# Shaping a minibinder for a beta-hydroxyacyl-ACP dehydratase

How do you grip a surface where greasy side chains, charged groups and exposed backbone lie side by side? Covering the nonpolar parts is favorable, but any polar group that loses its water needs a new partner. That is the problem posed by this site on a beta-hydroxyacyl-ACP dehydratase from Chromatiaceae.

Target sequence: MTQQASIKIPADHPAFTGHFPGRPILPGVVLLDEAARCIAGALSLGPEPLWEISRLKFLRPALPGDQLDLRWSTTAAGDIRFRIERAGEALAEGVLRDATP

Starting 80-residue minibinder: QPNKPEPVLEIEFDPKNDIRRLTRTVTREGGKIKIVVEEEDTNGDVKTHVKIKPDPNLKAAIRPGFKNGKAVATVFVWKR

Structure prediction before any mutation:
């Protein structure tokens, strides 16, 4: 079952400072953090989830003010396959598994 | 709390470089757990972060975050 949510990247996100002059982009791990928090909220996993990850790809950077589409599905084994898009183009994708004790 | 996760490795990502791939591998051999995190930047350069603990039964997980103006990923371990 595929689930979805929207992520808004604030234009004043502190991760844009100095990264880079004239070309502000969101670091990929910060984008991952945003997506993981959104998924954790949707799944009611508590405030500080821990994850197993296998491989994550960061294909295109997120930009100030971006409105992103997050999609994910959870298998019976508990793997969460996710993909983040901007207007149909992939920014990031990977697999998470909740490992919180 | 018998299963309290403890941080054992904190990876700070260089704000002047972006990454295109992050990979975590966990192996359990020889009485120990080995946790390897590889980051590949957009130029194809790889950094490897390794933590080894002498207890192969530990669980390991990772938490992405943002601290002190930097993207970070923190590796945690705990006993079952």
């Amino acid at each position: 079952m595929t689930q979805q949510a929207s992520i808004k990247i604030p234009a004043d996100h502190p991760a844009f400072t100095g990264h880079f002059p004239g070309r502000p982009i969101l670091p990929g791990v910060v984008l991952l953090d945003e997506a993981a928090r959104c998924i954790a909220g949707a799944l009611s996993l508590g405030p500080e989830p821990l994850w197993e990850i296998s491989r994550l790809k960061f294909l295109r950077p997120a930009l100030p003010g971006d409105q992103l589409d997050l999609r994910w599905s959870t298998t019976a084994a508990g793997d969460i396959r996710f993909r983040i898009e901007r207007a149909g183009e992939a920014l990031a994708e990977g697999v998470l598994r909740d490992a919180t004790p | 709390q018998p299963n309290k996760p403890e941080p054992v490795l904190e990876i700070e990502f260089d704000p002047k470089n972006d990454i295109r791939r992050l990979t975590r591998t966990v192996t359990r051999e020889g009485g120990k757990i080995k946790i390897v995190v590889e980051e590949e930047d957009t130029n194809g350069d790889v950094k490897t972060h390794v933590k080894i603990k002498p207890d192969p039964n530990l669980k390991a997980a990772i938490r992405p975050g943002f601290k002190n103006g930097k993207a970070v990923a923190t590796v945690f371990v705990w006993k079952r």

Every structure and every effect on binding here is computed, not measured. Each variant is made from the best design so far and compared with it, and all replacements are in the binder.

## N3V/A61Y/I62S/R63M

Predicted affinity decreases sharply for this variant. In the starting binder, N3 rests on target P101, while in strand 5, A61 touches target L50, I62 pairs its backbone with target W51, and R63 forms a salt bridge with target E48. The variant cannot be placed reliably, so its contacts are unknown. Losing both a hydrophobic side chain and a charge from this strand is a plausible cause.

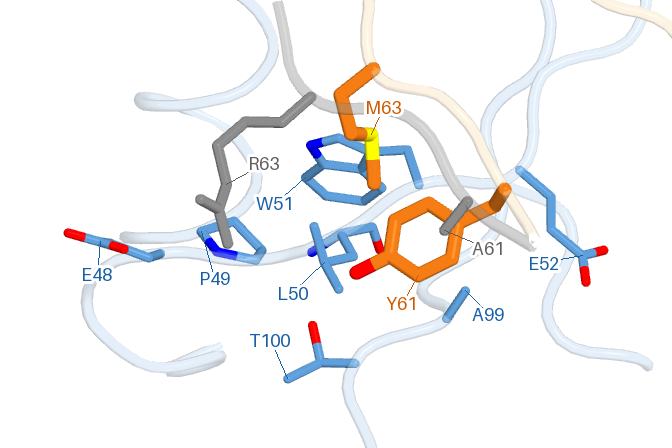
R63M and A61Y laid onto the earlier pose near target E48, L50 and W51, with old side chains gray, new ones orange and target residues blue. Each close-up shows one of several predicted models, with close polar atoms joined by dashes; the text goes by what most predictions agree on, which may be fewer bonds.

## K59Y/W78Y

With these replacements, predicted affinity decreases. Position 59 in strand 5 goes from no lasting contact to grazing target E52. In strand 6, W78 covers target A99 and P101, whereas Y78 keeps A99 and hydrogen-bonds to E52. Binder R80 gains a salt bridge to that glutamate, but binder R24 loses its backbone pairing with target S54. The new polar contacts may not repay the lost pairing and smaller ring.

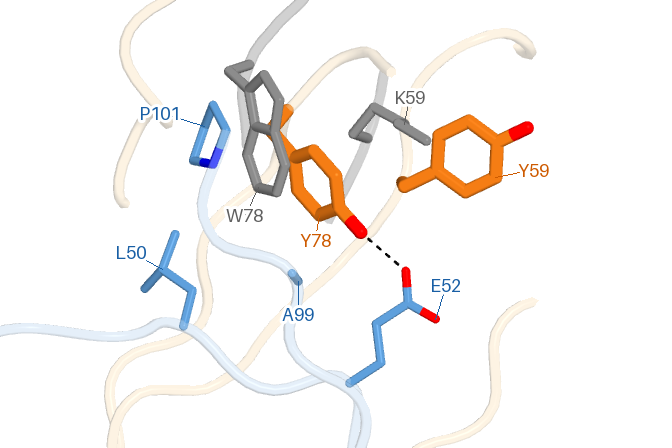
W78Y and K59Y beside target L50, E52, A99 and P101.

## L22F/T23G/A71Y

A large decrease in predicted affinity follows. Originally, L22 in strand 2 nestles against target I53 and L56, T23 skims target S54 and R55, and A71 in strand 6 meets target V29. No dependable complex emerges afterward. The rings may be too bulky, and glycine may loosen a strand that pairs with the target.

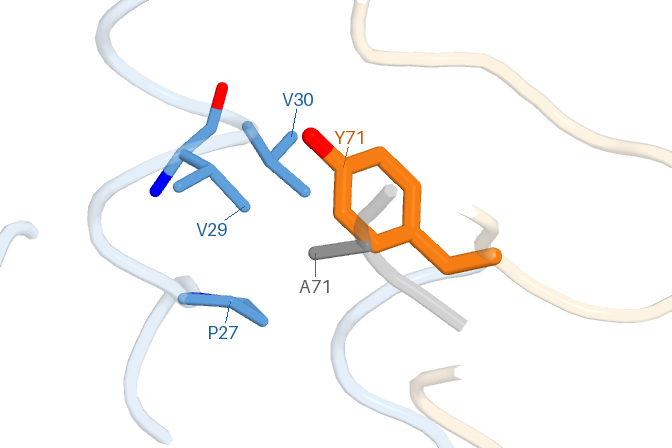
A71Y with target P27, V29 and V30.

## P5Y/I19L

Predicted affinity decreases steeply. Both loop positions keep their partners, target L50 and P101 for position 5 and target F58 for position 19. Elsewhere, binder R24 loses hydrogen bonds to the backbone of target I53 and S54, and binder R63 loses its bond to target P49. The new shapes may disturb how the strands sit.

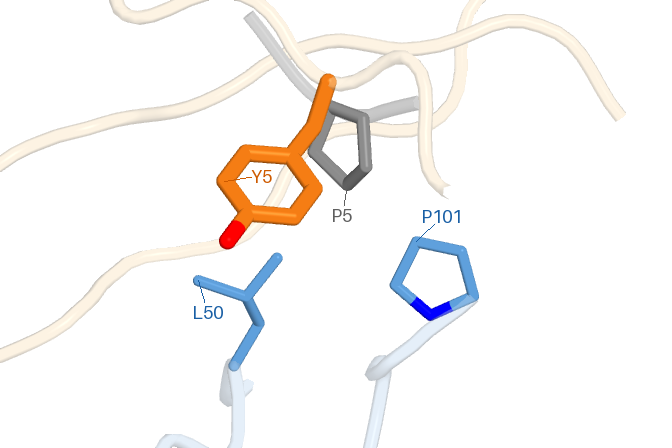
P5Y next to target L50 and P101.

## P64G/A71S/V72Y

This variant greatly decreases predicted affinity. P64 in strand 5 had rested against target helix residues L32 and D33, with A71 and, more lightly, V72 meeting target V29 from strand 6. The new arrangement is too uncertain to read. Glycine removes a rigid ring and serine adds polarity beside a valine, either of which could hurt.

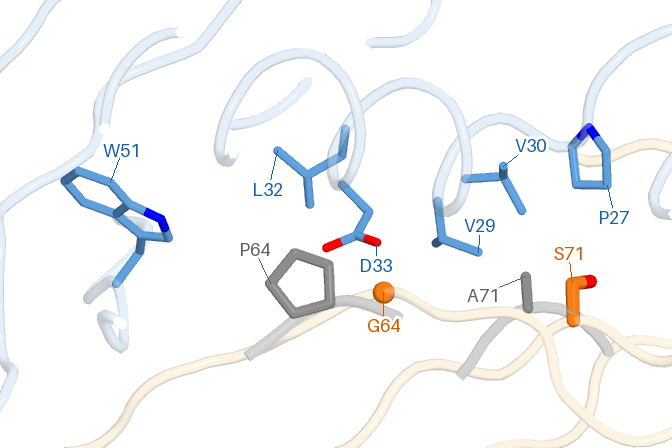
P64G and A71S near target V29, L32 and D33.

## D45E/K51V

Here predicted affinity increases, and both replacements are carried forward. Neither strand 4 position holds a stable contact with the target before or after. Binder D18 gains contact with target P27, and binder R21 eases away from the similarly charged target R55. Valine suits beta strands and might steady the fold, but the contacts offer no direct explanation.

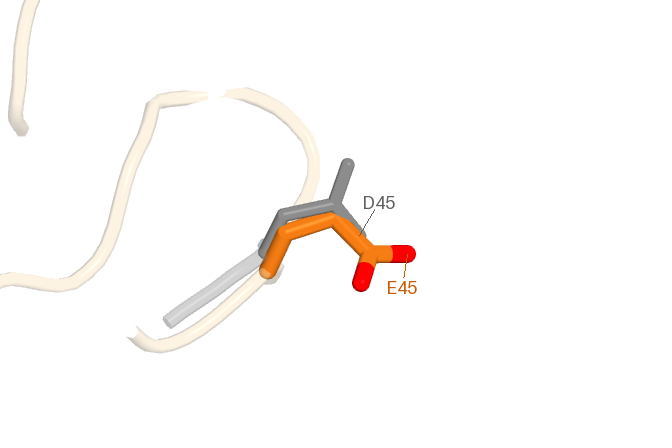
D45E, with no target residue close enough to be drawn.

## N3E/G65A

Against the new best design so far, predicted affinity decreases strongly. Loop position 3 gives up a faint contact with target P101. In strand 5, G65 brushes target V29 and D33, while A65 brushes only D33. Binder R63 also loses its hydrogen bond to target P49. These small changes do not readily explain so large a drop.

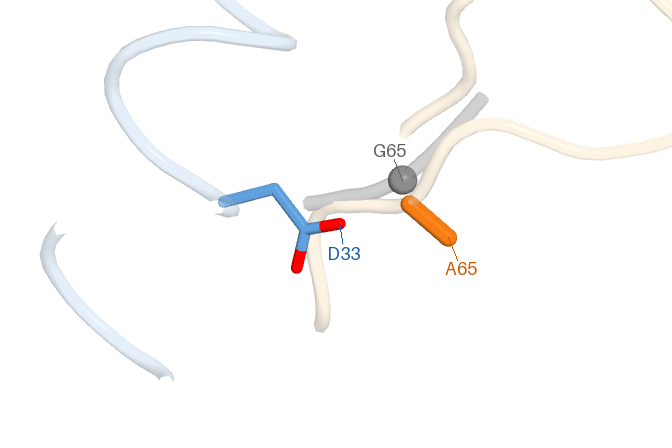
G65A beside target D33.

## D18W/R21D/I62W/G65R

Predicted affinity decreases by a wide margin. Locally, the contacts look attractive. W18 trades a hydrogen bond to target G28 for packing that extends to F58, R60 and P61, and W62 reaches target L56 as well as I53. D21 and R65 turn glancing contacts into salt bridges with target K57 and D33.

However, R65 also lies near the positive target R37, and binder R24 loses its hold on target E52, I53 and S54. Repulsion and lost backbone pairing may outweigh the gains.

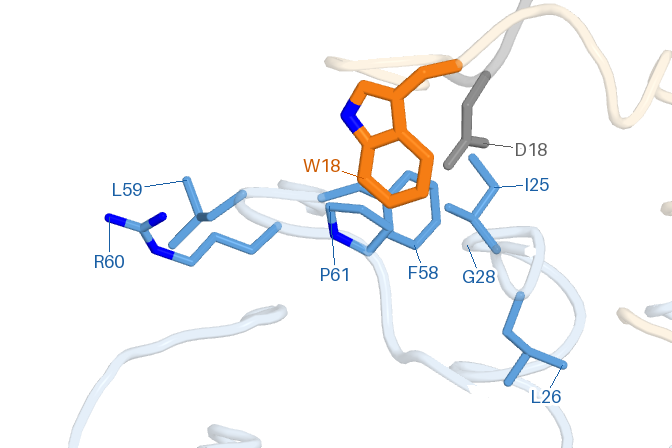
D18W among target G28, F58, R60 and P61.

## K16R/T23E/R24K/I62V

The result is a large decrease in predicted affinity. Loop residue 16 leaves target F20, and strand 2 residues 23 and 24 let go of the target strand from E52 to R55. V62 preserves the contacts with target W51 and I53. The binder shifts, with its T48 now pairing with target F58, which suggests that these mostly conservative replacements together unsettle the alignment of the strands.

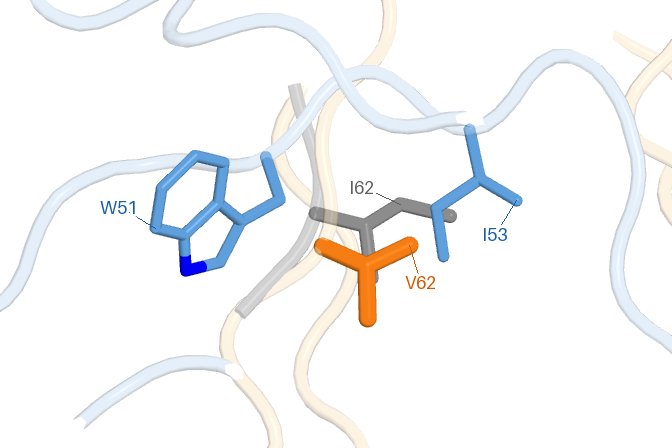
I62V with target W51 and I53.

## A61S/F76L

Predicted affinity decreases substantially. Binder A61 and F76, on strands 5 and 6, both press on target L50. Afterward, S61 lies against target W51 instead, and L76 hardly reaches L50. Uncovering this leucine is a likely cost, alongside lost backbone pairing between binder R24 and target S54.

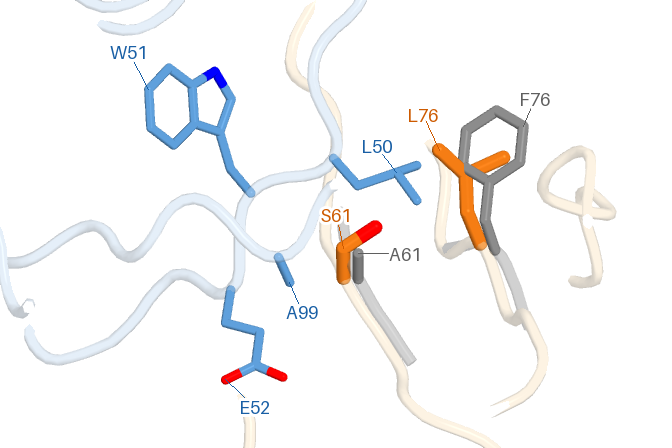
A61S and F76L around target L50, W51, E52 and A99.

## N3P/R24L/T42V/V51K

This combination brings a steep decrease in predicted affinity. P3 fits more closely against target P101, but L24 only grazes target W51 and I53, without arginine's hydrogen bonds to I53 and S54. Binder positions 42 and 51 stay out of the interface. V51K also undoes part of the earlier gain's pair of replacements, so position 24 cannot take all the blame.

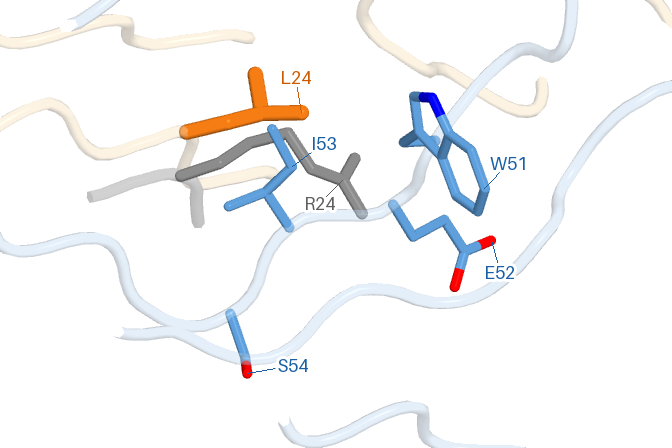
R24L alongside target W51, E52, I53 and S54.

## K16N/I19V/I62P/A71V

Predicted affinity decreases drastically, and no trustworthy bound structure is found. The old side chains touch target F20, F58, I53 and V29, respectively. Proline is a natural suspect because it lacks an amide hydrogen, and position 62 pairs its backbone with target W51. The other replacements may contribute too.

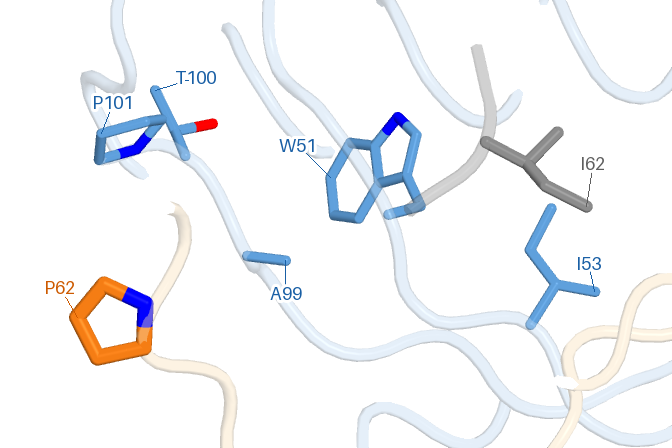
I62P laid onto the earlier pose, near target W51 and I53.

## K16E/D18E

Predicted affinity is essentially unchanged, and these replacements are not kept. E16 leans on target F20 as lysine does, suggesting that this contact needs no particular charge. The longer E18 leaves target P27 and G28 for contact with I25 and a salt bridge with R23, apparently an even trade.

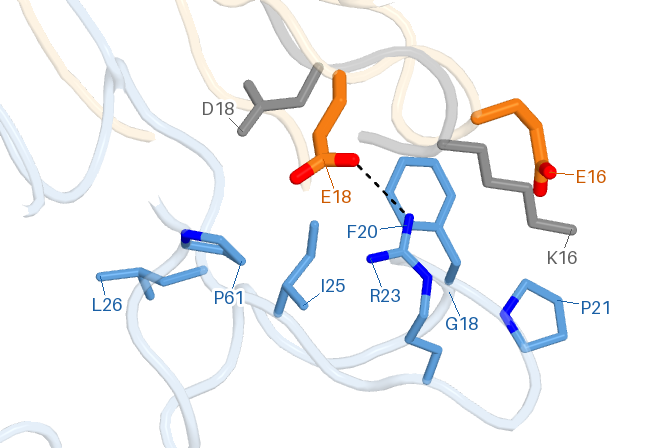
D18E and K16E near target F20, R23 and I25.

## N3L/R24L/W78Y

For this variant, predicted affinity decreases. L3 loses the light touch on target P101. L24 sits against target I53 but lacks arginine's hydrogen bonds and its contact with target E52. Where W78 spans target L50, A99 and P101, Y78 reaches only A99, again suggesting that the broader ring covers this patch better.

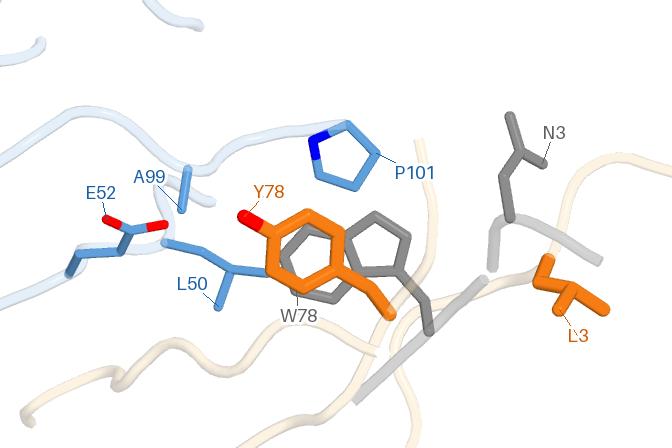
W78Y and N3L with target L50, E52, A99 and P101.

## P15W/R24N

Together these replacements decrease predicted affinity. Loop position 15 moves from target F20 to G18, H19 and P27. N24 hydrogen-bonds to the backbone of target I53 but no longer engages E52 or S54. Its shorter reach could be responsible, as could losing proline's restraint on the loop.

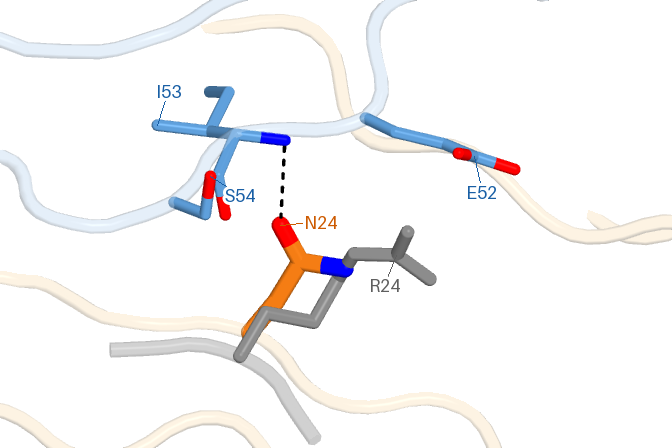
R24N beside target E52, I53 and S54.

## I19F/R24E/R63V

Predicted affinity decreases severely, leaving no credible placement on the target. Previously, I19 touches target F58, R24 lies on target E52, and R63 forms a salt bridge with target E48. Valine cannot make that bridge, and E24 would bring a negative charge toward E52, so a poorer match to this acidic stretch is a reasonable inference.

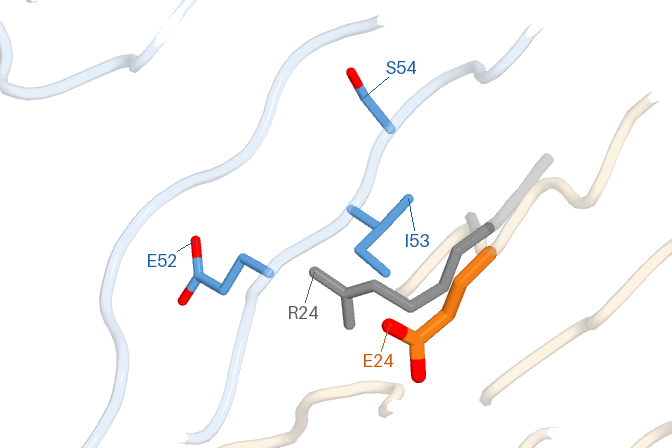
R24E laid onto the earlier pose, by target E52, I53 and S54.

## K16N/R20K/V50T/I62V

Predicted affinity increases, making this the best design so far. N16 gives up lysine's contact with target F20, and binder position 50 remains outside the interface. K20 in strand 2 retains the backbone pairing with target F58, while V62 retains both the pairing with target W51 and the contact with I53. The contacts do not reveal the source of the gain. K16N and I62V each appeared in a much poorer variant earlier, a reminder that a group's outcome does not judge each member.

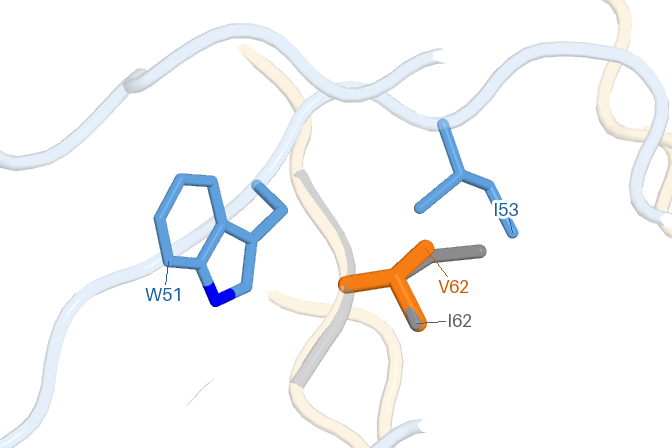
I62V next to target W51 and I53.

## N17V/R24F/A73L

An increase in predicted affinity follows, and all three replacements stay. By now R24 lies against target E52 and I53 without its earlier hydrogen bonds, so phenylalanine may cover the same surface at little cost. L73 in strand 6 newly grazes target I53, while position 17 still has no lasting partner.

In the loop, binder N16 now rests on target F20 and hydrogen-bonds to the backbone of G18 and F20, as binder D18 releases target P27 and G28. Either this rearrangement or the more nonpolar surroundings of target I53 could explain the gain.

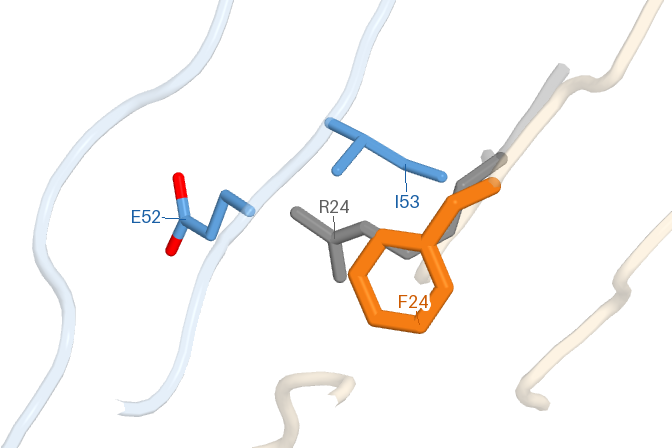
R24F with target E52 and I53.

## I19F/G65V/A71L/F76Y

Predicted affinity decreases sharply. F19 extends from target F58 to L59, R60 and P61, and L71 from target V29 to P27 and V30. But V65 loses glycine's faint contacts, and Y76 leaves target L50. The binder slides, so its L22 pairs with target F58 and its F24 with target L56. The added bulk seems to push strand 2 out of its former register.

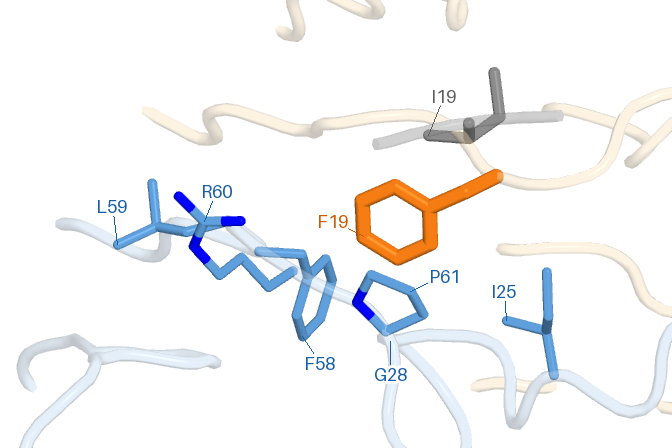
I19F near target F58, L59, R60 and P61, with the old binder laid onto the new pose.

## The final design

The best design overall combines D45E/K51V, K16N/R20K/V50T/I62V and N17V/R24F/A73L. Its predicted affinity is far higher than that of the starting design, and its interface is modelled with confidence.

Final sequence: QPNKPEPVLEIEFDPNVDIKRLTFTVTREGGKIKIVVEEEDTNGEVKTHTVIKPDPNLKAAVRPGFKNGKAVLTVFVWKR

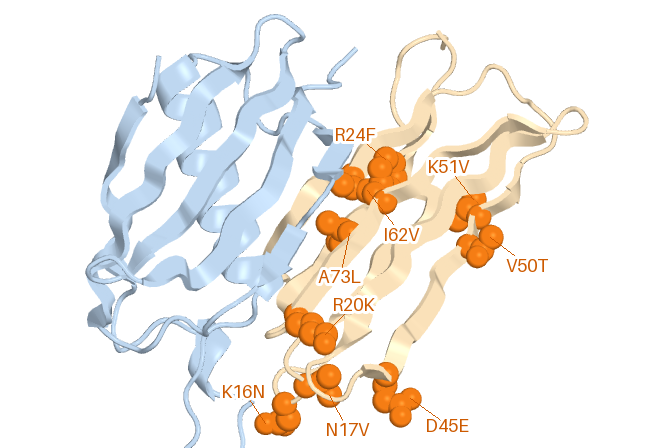
The whole final complex, with the target pale blue, the binder pale orange and side chains that differ from the start as orange spheres.

## What this target wants

The predictions favor a binder that pairs backbone to backbone with the target's strands: binder positions 20 and 22 with target F58 and L56, and position 62 with target W51. Arginine or lysine serves at 20, and isoleucine or valine at 62.

Nonpolar packing surrounds this framework. Binder L22, F24 and V62 cover target I53, while binder P5, A61, F76 and W78 gather around target L50. On the target's helices, binder F13 and the small A71 meet V29, binder P64 meets L32 and D33, and binder F66 meets P14, A15 and V30, although F13 and F66 are never varied. Polar side chains have specific partners: binder R63 with target E48, binder D18 with target R23, and binder N16 with the backbone of target G18 and F20.

Because replacements come in groups, the cautions are provisional. The predictions disfavor variants that put proline at 62, remove the charge at 63, shrink the rings at 76 or 78, or replace I19, G65 or A71. Above all, they favor keeping the strands aligned, since extra contacts from larger side chains often fail to raise predicted affinity when backbone pairing slips.